Mutating a helical minibinder against the lipoprotein Blc

The site on Blc, a bacterial outer membrane lipoprotein, posed a problem of mixed chemistry. Its loops presented aromatic rings and prolines alongside backbone amides and charged side chains. A binder had to cover nonpolar surface while compensating any polar groups it cut off from water. All structures and binding outcomes described here were computed, and none came from an assay.

Target sequence: MKKLLFLCVLVLAGCVGRPENIVPVSNFDTTRYLGKWYEIARLDHSFERGLSHVTADYSLRQDGGLKVLNRGYKDADAVWKDAEGKAYFVDKKDVGYLKVSFFGPFYGSYIVFDLDQQNYSYSMISGPDKSYFWLLSRTPTMDPALQQRLIEKAAGLGFDTSKLIYVKQN

Starting binder, 86 residues: SEEEEEVEEKAERAEELMEELMEEARQLGDEDVEDMLRYAKLAMRENMQEILQKGSAEEKIRRLKEYLDEAEEHLDEFREEWRAEQ

Backbone model:
Amino acid sequence: MKKLLFLCVLVLAGCVGRPENIVPVSNFDTTRYLGKWYEIARLDHSFERGLSHVTADYSLRQDGGLKVLNRGYKDADAVWKDAEGKAYFVDKKDVGYLKVSFFGPFYGSYIVFDLDQQNYSYSMISGPDKSYFWLLSRTPTMDPALQQRLIEKAAGLGFDTSKLIYVKQN
Amino acid sequence: SEEEEEVEEKAERAEELMEELMEEARQLGDEDVEDMLRYAKLAMRENMQEILQKGSAEEKIRRLKEYLDEAEEHLDEFREEWRAEQ
Repeated sequence: MKKLLFLCVLVLAGCVGRPENIVPVSNFDTTRYLGKWYEIARLDHSFERGLSHVTADYSLRQDGGLKVLNRGYKDADAVWKDAEGKAYFVDKKDVGYLKVSFFGPFYGSYIVFDLDQQNYSYSMISGPDKSYFWLLSRTPTMDPALQQRLIEKAAGLGFDTSKLIYVKQN
Repeated sequence: SEEEEEVEEKAERAEELMEELMEEARQLGDEDVEDMLRYAKLAMRENMQEILQKGSAEEKIRRLKEYLDEAEEHLDEFREEWRAEQ
């Protein structure tokens, strides 16, 4: 229990699995979020390195969670890669704070912190810390002015946008 | 307590198994498996921390045991299947 007090002091920098200053969107509508999303930009990690034409497809599971189907093209090997995962809400279903696993019971945070509430046409997601970032769109390209504004918003929140990979979708 | 020690031992076994499999994947040049296991190790630490945020001490221990049993079972199944494919 003494370590819990020490850890509580550290929580002032953010919640476990949620980066500081990243607030999940409210009024999240799961039904409107389902279907295909194109990855426009990412902060790169080994599980996506070298991938282009990256998409995520979300559908309902019978247990109340989401089925996650990610696809990407490994240019170096000229092959498609896919991964199937499971996502569950960490809190209420109308808060954009989920956890996702592609392997056993090992769940990483999926935090929708910026979402087009009017049309559900774009989404910005954070993982467990600010080295995990995705910009998703319903279309393979975005209006350049909108994209720039979203990237600037992410930079203002502390994501290192100078390291973004802009995903080839054509 | 004896139950707290059991949880710690289960967590240590799961991390050791993941580290062993990560090294094996590295030696074989299997970057996908190495990367998957590296992420799983980080995720397990976070998932255990999440369990520790809520509930009584007894509930935390029970949920940690259940989580770690599931984690070890999945890692064992993966190990058997993956090694058989090598």

The binder initially met the target through helices 2 and 3. Each mutant was compared with the parent sequence, meaning the best design up to that point. All mutations were in the binder.

1. D35S, Y39F, E46D, Y67L. In helix 2, Asp35 hydrogen-bonded to target Ser46, Tyr39 lay against target Gly108 and Tyr132, and Glu46 grazed the surface. In helix 3, Tyr67 hydrogen-bonded to the backbone of target Pro105. Checked in silico, the mutant looked like a large downgrade. The binder shifted, and although Ser35 kept its hydrogen bond, Leu67 made none and Phe39 only skimmed the target. Losing the tyrosine hydroxyls may have contributed.

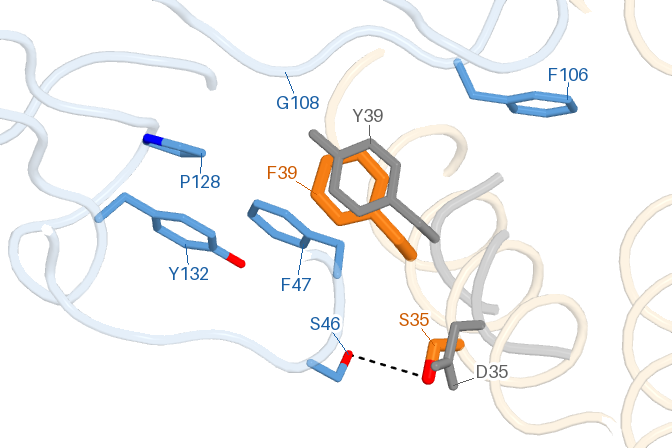
Y39F and D35S near target Ser46, Gly108 and Tyr132, with old side chains in gray, new ones in orange and target residues in blue. Only one of the repeated predictions is pictured each time, with dashes for its possible hydrogen bonds; the discussion ignores those that don't recur across predictions.

2. M36T, N47S, Q53I, L75R. Met36 touched target Phe103, Leu75 touched target Phe103 and Phe106, and Asn47 hydrogen-bonded to the backbone of target Tyr107. Gln53 had no lasting partner. The prediction was that, with these mutations made, the binder would bind far worse. No reliable placement emerged, so new contacts could not be read. Arginine probably put a poorly solvated charge into a nonpolar cluster, and serine may have been too short to replace Asn47.

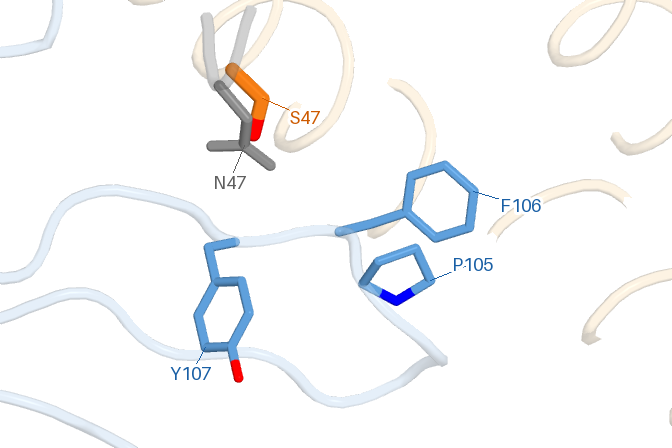
N47S beside target Pro105, Phe106 and Tyr107.

3. L37F, A57W, A71P, L75A. Leu37 met target Phe103, Ala71 met target Phe106, and Leu75 met both, while Ala57 lay outside the interface. In the model, this mutant looked like a far worse binder than the parent sequence. Its position on the target was uncertain. Proline lacks the amide hydrogen that a helix uses for bonding, so Pro71 may have distorted helix 3, while Ala75 removed nonpolar bulk a turn away.

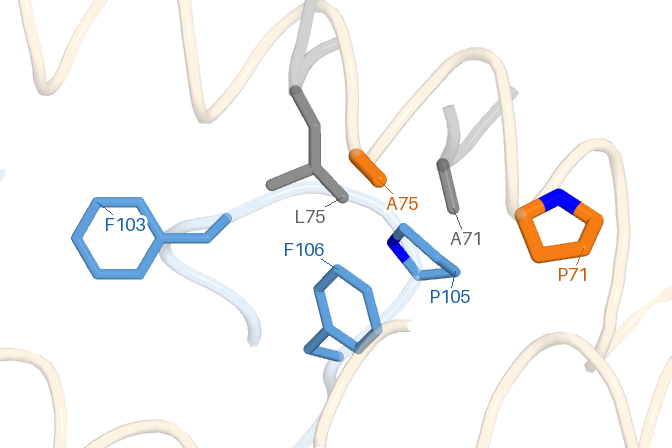
L75A and A71P with target Phe103, Pro105 and Phe106.

4. M36S, Y39P, L75D, F78V. Met36, Leu75 and Phe78 gathered around target Phe103, and Tyr39 rested on target Gly108 and Tyr132. Predicted binding was far weaker than that of the parent sequence. The complex had no dependable geometry. Smaller or polar residues likely dismantled the nest around the target's ring, and a proline in helix 2 could have added to the damage.

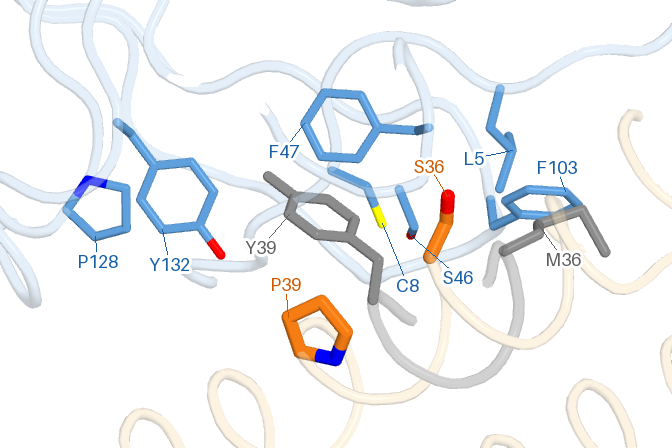
Y39P and M36S with target Ser46, Phe47, Phe103 and Tyr132.

5. D35Y, E50A, H74W, F78H. Asp35 bonded to target Ser46, Glu50 brushed target Val90 and Lys99, and Phe78 touched target Phe103. His74 lay along target Phe103 to Pro105, hydrogen-bonding to the Gly104 backbone. The computational check suggested a downgrade. The binder moved, bringing Tyr35 against target Phe47 and Ala83, and Ala50 against target Cys15 and Val16. Trp74 and His78 kept their neighbours, but the bond to target Gly104 disappeared. The move may explain the result, since binder Tyr39, Asn47 and Tyr67 also lost interactions.

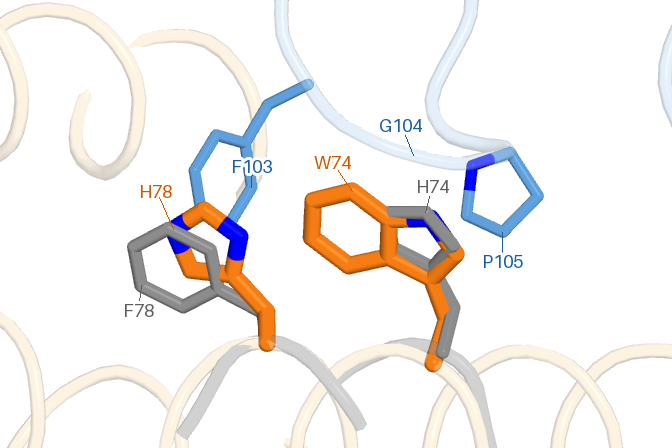
H74W and F78H with target Phe103, Gly104 and Pro105, the old binder superimposed on the new pose.

6. E9R, L28A, A43L, E77K. Of these positions, only Ala43 in helix 2 steadily touched the target, at Phe106. With these mutations, the binder was expected to bind better, and the mutant became the parent sequence. Leu43 spanned target Phe106, Tyr107 and Gly108. Binder Met18 reached target Phe106 and binder Gln49 reached target Cys8, while His74 left target Pro105. Leucine plausibly filled space that alanine had left empty, although its effect was not separated from those of the other mutations.

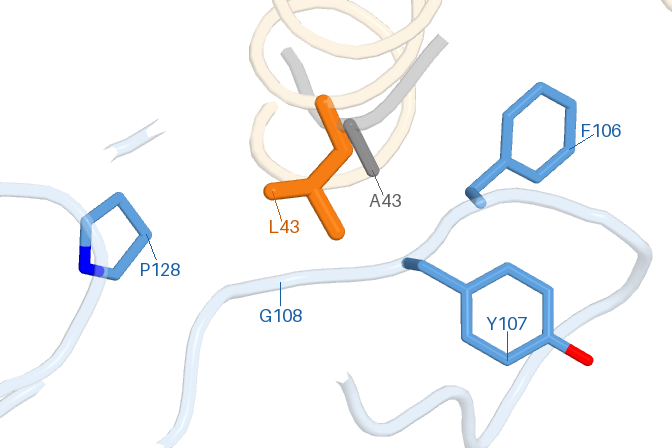
A43L with target Phe106, Tyr107, Gly108 and Pro128.

7. M36A, Y39Q, N47L, Q49R. Along helix 2, Met36 touched target Phe103, Tyr39 now met target Phe47 and Tyr132, Asn47 bonded to target Tyr107, and Gln49 touched target Cys8. The modelled mutant looked like a much poorer binder than the parent sequence. It could not be placed with confidence. Likely costs were the reduced nonpolar surface at positions 36 and 39 and the inability of a leucine side chain to hydrogen-bond.

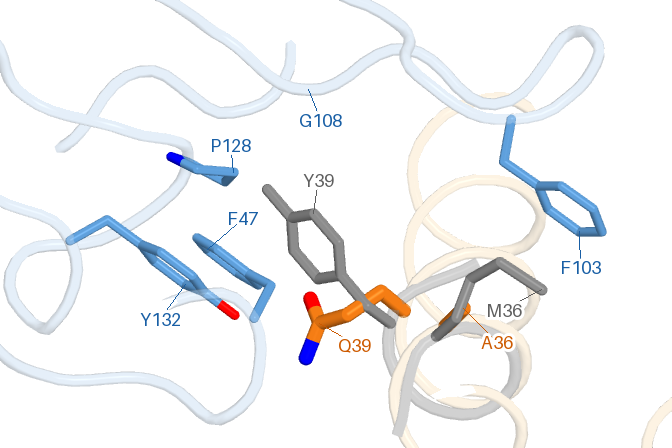
Y39Q and M36A with target Phe47, Phe103 and Tyr132, the mutant superimposed on the earlier design's pose.

8. D32L, E46V, M48F, A71L. Asp32 formed a salt bridge with target Lys81, and Ala71 sat against target Phe106. Glu46 made only glancing contact, and Met48 none that persisted. Binding was computed to be far weaker than that of the parent sequence. With no trustworthy arrangement to inspect, the cause stayed unclear. Leu32 could not pair with a charge, and Leu71 may have crowded the target's ring.

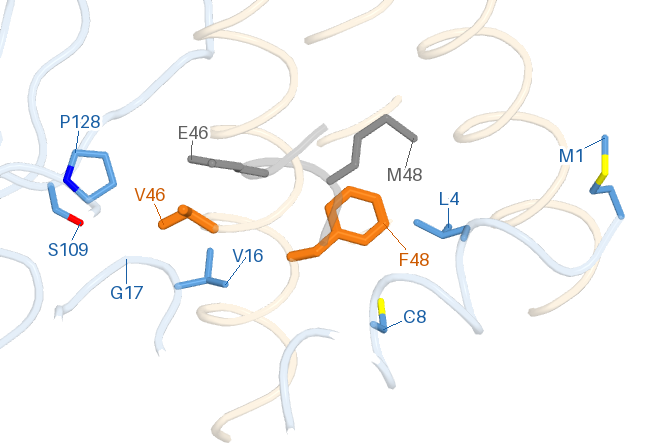
E46V and M48F with target Cys8, Val16, Gly17 and Pro128.

9. D32Q, M36T, M44E, E50I. Asp32 paired with target Lys81, Met36 and Met44 touched target Phe103 and Phe106 respectively, and Glu50 grazed target Val16. Checked in silico, this looked like a large downgrade. The binder shifted, losing the salt bridge and the hydrogen bond from Tyr67, and Ile50 found no steady partner. Thr36 and Glu44 still met their rings, but holding a carboxylate against phenylalanine probably carried a desolvation cost.

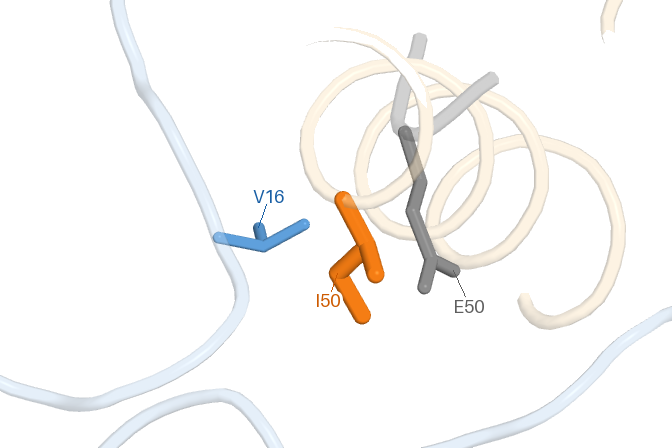
E50I with target Val16.

10. M36P, Y39S, N47R, F78W. Met36 and Phe78 contacted target Phe103, Tyr39 contacted target Phe47 and Tyr132, and Asn47 held the backbone of target Tyr107. If these mutations were made, the model indicated, the binder would bind far worse. No well-defined complex resulted. Proline may have disrupted helix 2 just as that helix lost an aromatic ring and a well-placed amide.

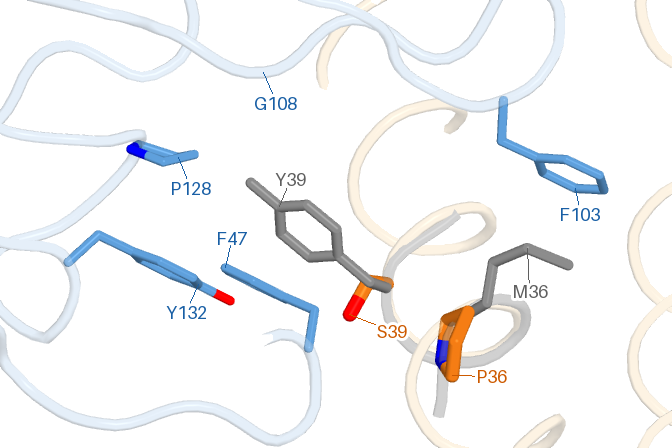
Y39S and M36P with target Phe47, Phe103 and Tyr132, the mutant overlaid on the earlier design's pose.

11. M18F, D35E, A40L, E58A. Met18 in helix 1 touched target Phe106, Asp35 bonded to target Ser46, and Ala40 met target Phe103 and Phe106. Glu58 lay outside the interface. This mutant looked like a better binder in the prediction and became the parent sequence. Glu35 hydrogen-bonded to target His45 and the Ser46 backbone, and both it and binder Asp32 formed salt bridges with target Arg49. Phe18 and Leu40 kept their predecessors' partners. Glutamate's longer reach and fuller packing around the rings may have outweighed the losses: Met36 and Leu37 left target Phe103, and His74 lost its bond to target Gly104.

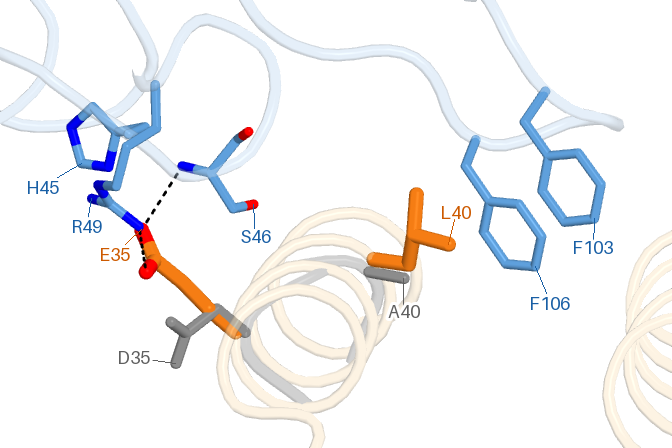
D35E and A40L with target His45, Ser46, Arg49, Phe103 and Phe106, the old binder overlaid on the new pose.

12. E46K, N47L, K54F, Y67F. Glu46 skimmed target Gly17 and Pro128, Asn47 bonded to the backbone of target Tyr107, and Tyr67 leaned on target Pro105. Lys54, in a loop, had no regular partner. Predicted binding was much weaker than that of the parent sequence. The binding mode was unresolved. As in mutant 7, Leu47 may have left a target backbone group unsatisfied, though the charge reversal at position 46 was another suspect.

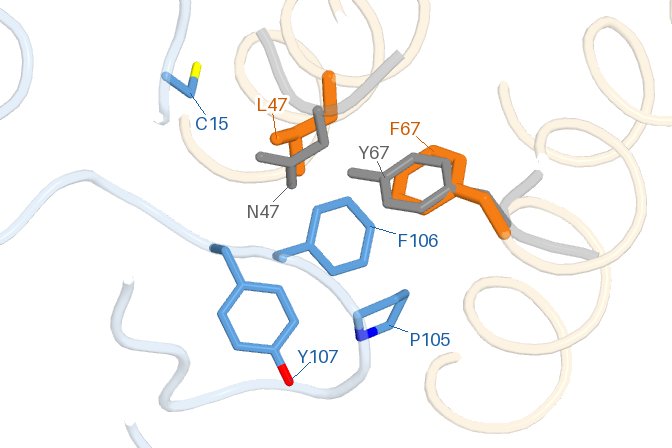
N47L and Y67F with target Pro105, Phe106 and Tyr107.

13. F18Y, Q53L, Y67I, A71E. Phe18 and Ala71 touched target Phe106, Tyr67 touched target Pro105, and Gln53 brushed target Val16. The in silico check pointed to a large downgrade. It gave no credible placement. A new hydroxyl and a carboxylate probably suited the nonpolar surroundings of target Phe106 poorly, and isoleucine lacked the flat face that tyrosine offered to proline.

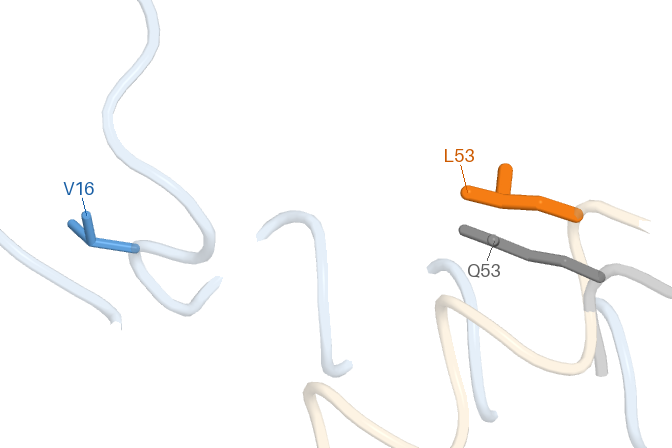
Q53L with target Val16.

14. M36L, L42M, Q49V, H74W. Met36 and Leu42 only grazed target Ser46 and Asp129 respectively. Gln49 hydrogen-bonded to the backbone of target Val11, and His74 touched target Phe103 and Gly104. With these mutations, the binder was predicted to bind better, and the mutant became the parent sequence. Leu36 regained target Phe103, Met42 met target Pro128, and Val49 nestled among target Val9, Ala13 and Val16. Trp74 covered target Phe103 through Phe106, although binder Leu75 lost the latter. Broader nonpolar contact was the likely benefit. H74W had also appeared in the less favorable mutant 5, so tryptophan alone could not be credited.

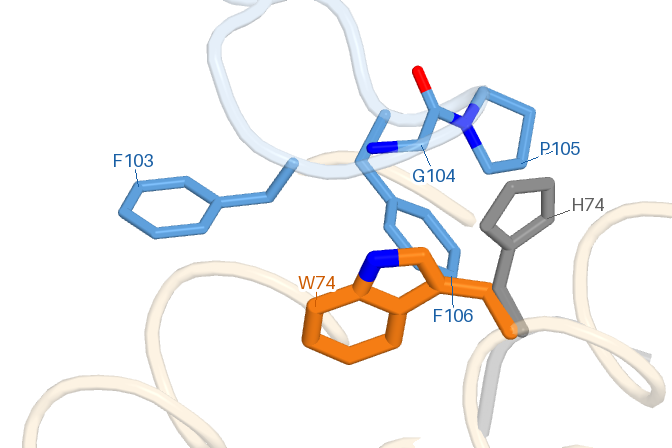
H74W with target Phe103, Gly104, Pro105 and Phe106.

15. E35P, L52I, E70G, A71I. Glu35 engaged target His45, Ser46 and Arg49, and Leu52 touched target Phe6 and Val9. Glu70 and Ala71 met target Pro105 and Phe106 respectively. The modelled mutant looked like a worse binder than the parent sequence. Pro35 merely rested on target Ser46, Asp32 lost its salt bridge, Ile52 disengaged, and Gly70 kept only faint contact. Ile71 reached target Pro105 and Phe106, and Tyr67 recovered its hydrogen bond, but these gains apparently did not repay the lost polar network. Proline and glycine may also have loosened the helices.

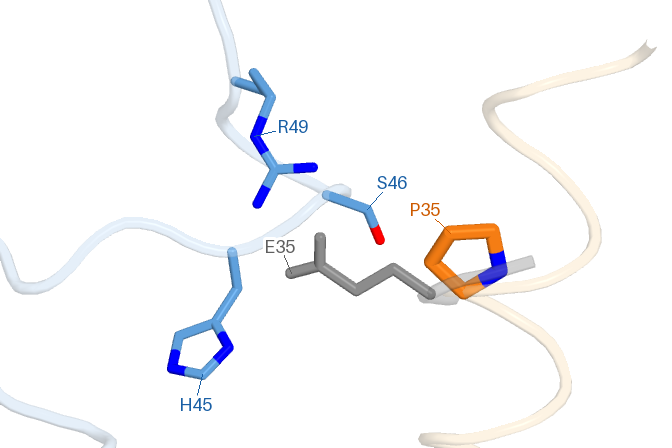
E35P with target His45, Ser46 and Arg49.

The best design overall was mutant 14, which also carried the mutations of mutants 6 and 11. It was predicted to bind far better than the starting design, with a confidently modelled interface.

Final sequence: SEEEEEVERKAERAEELFEELMEEARQAGDEDVEELLRYLKMLMRENMVEILQKGSAAEKIRRLKEYLDEAEEWLDKFREEWRAEQ

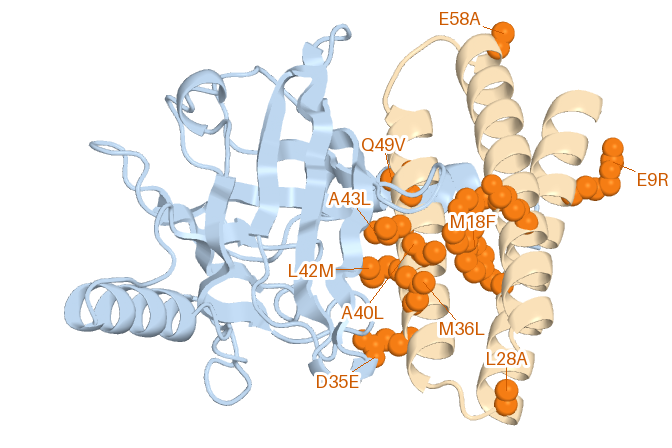
The whole final complex, with the target in pale blue, the binder in pale orange and side chains that differ from the start as orange spheres.

The predictions favored a nonpolar cradle for the target loop running from Phe103 to Gly108. Binder Leu36, Leu40, Leu43 and Met44 lined it with aliphatic side chains, and Phe18, Tyr67 and Trp74 added aromatic faces. Beyond it, binder Tyr39 covered target Phe47, Pro128 and Tyr132, helped at Pro128 by Met42, while Val49 and Leu52 met the target's nonpolar N-terminal helix.

The favored polar residues each had a partner: acids at binder positions 32 and 35 for target Ser46 and Arg49, Glu50 for target Lys99, and Asn47 for the backbone of target Tyr107.

The predictions disfavored mutants with proline in the interface helices, charge at binder positions 44, 71 or 75, or a small or polar residue at 36. Every mutant that replaced binder Tyr39, Asn47, Tyr67, Ala71 or Leu75 also fared worse. Because mutations always came in groups, these preferences remained inferences. Together they favored enlarging nonpolar side chains where there was room, keeping position 71 small, and preserving the polar contacts around the cradle.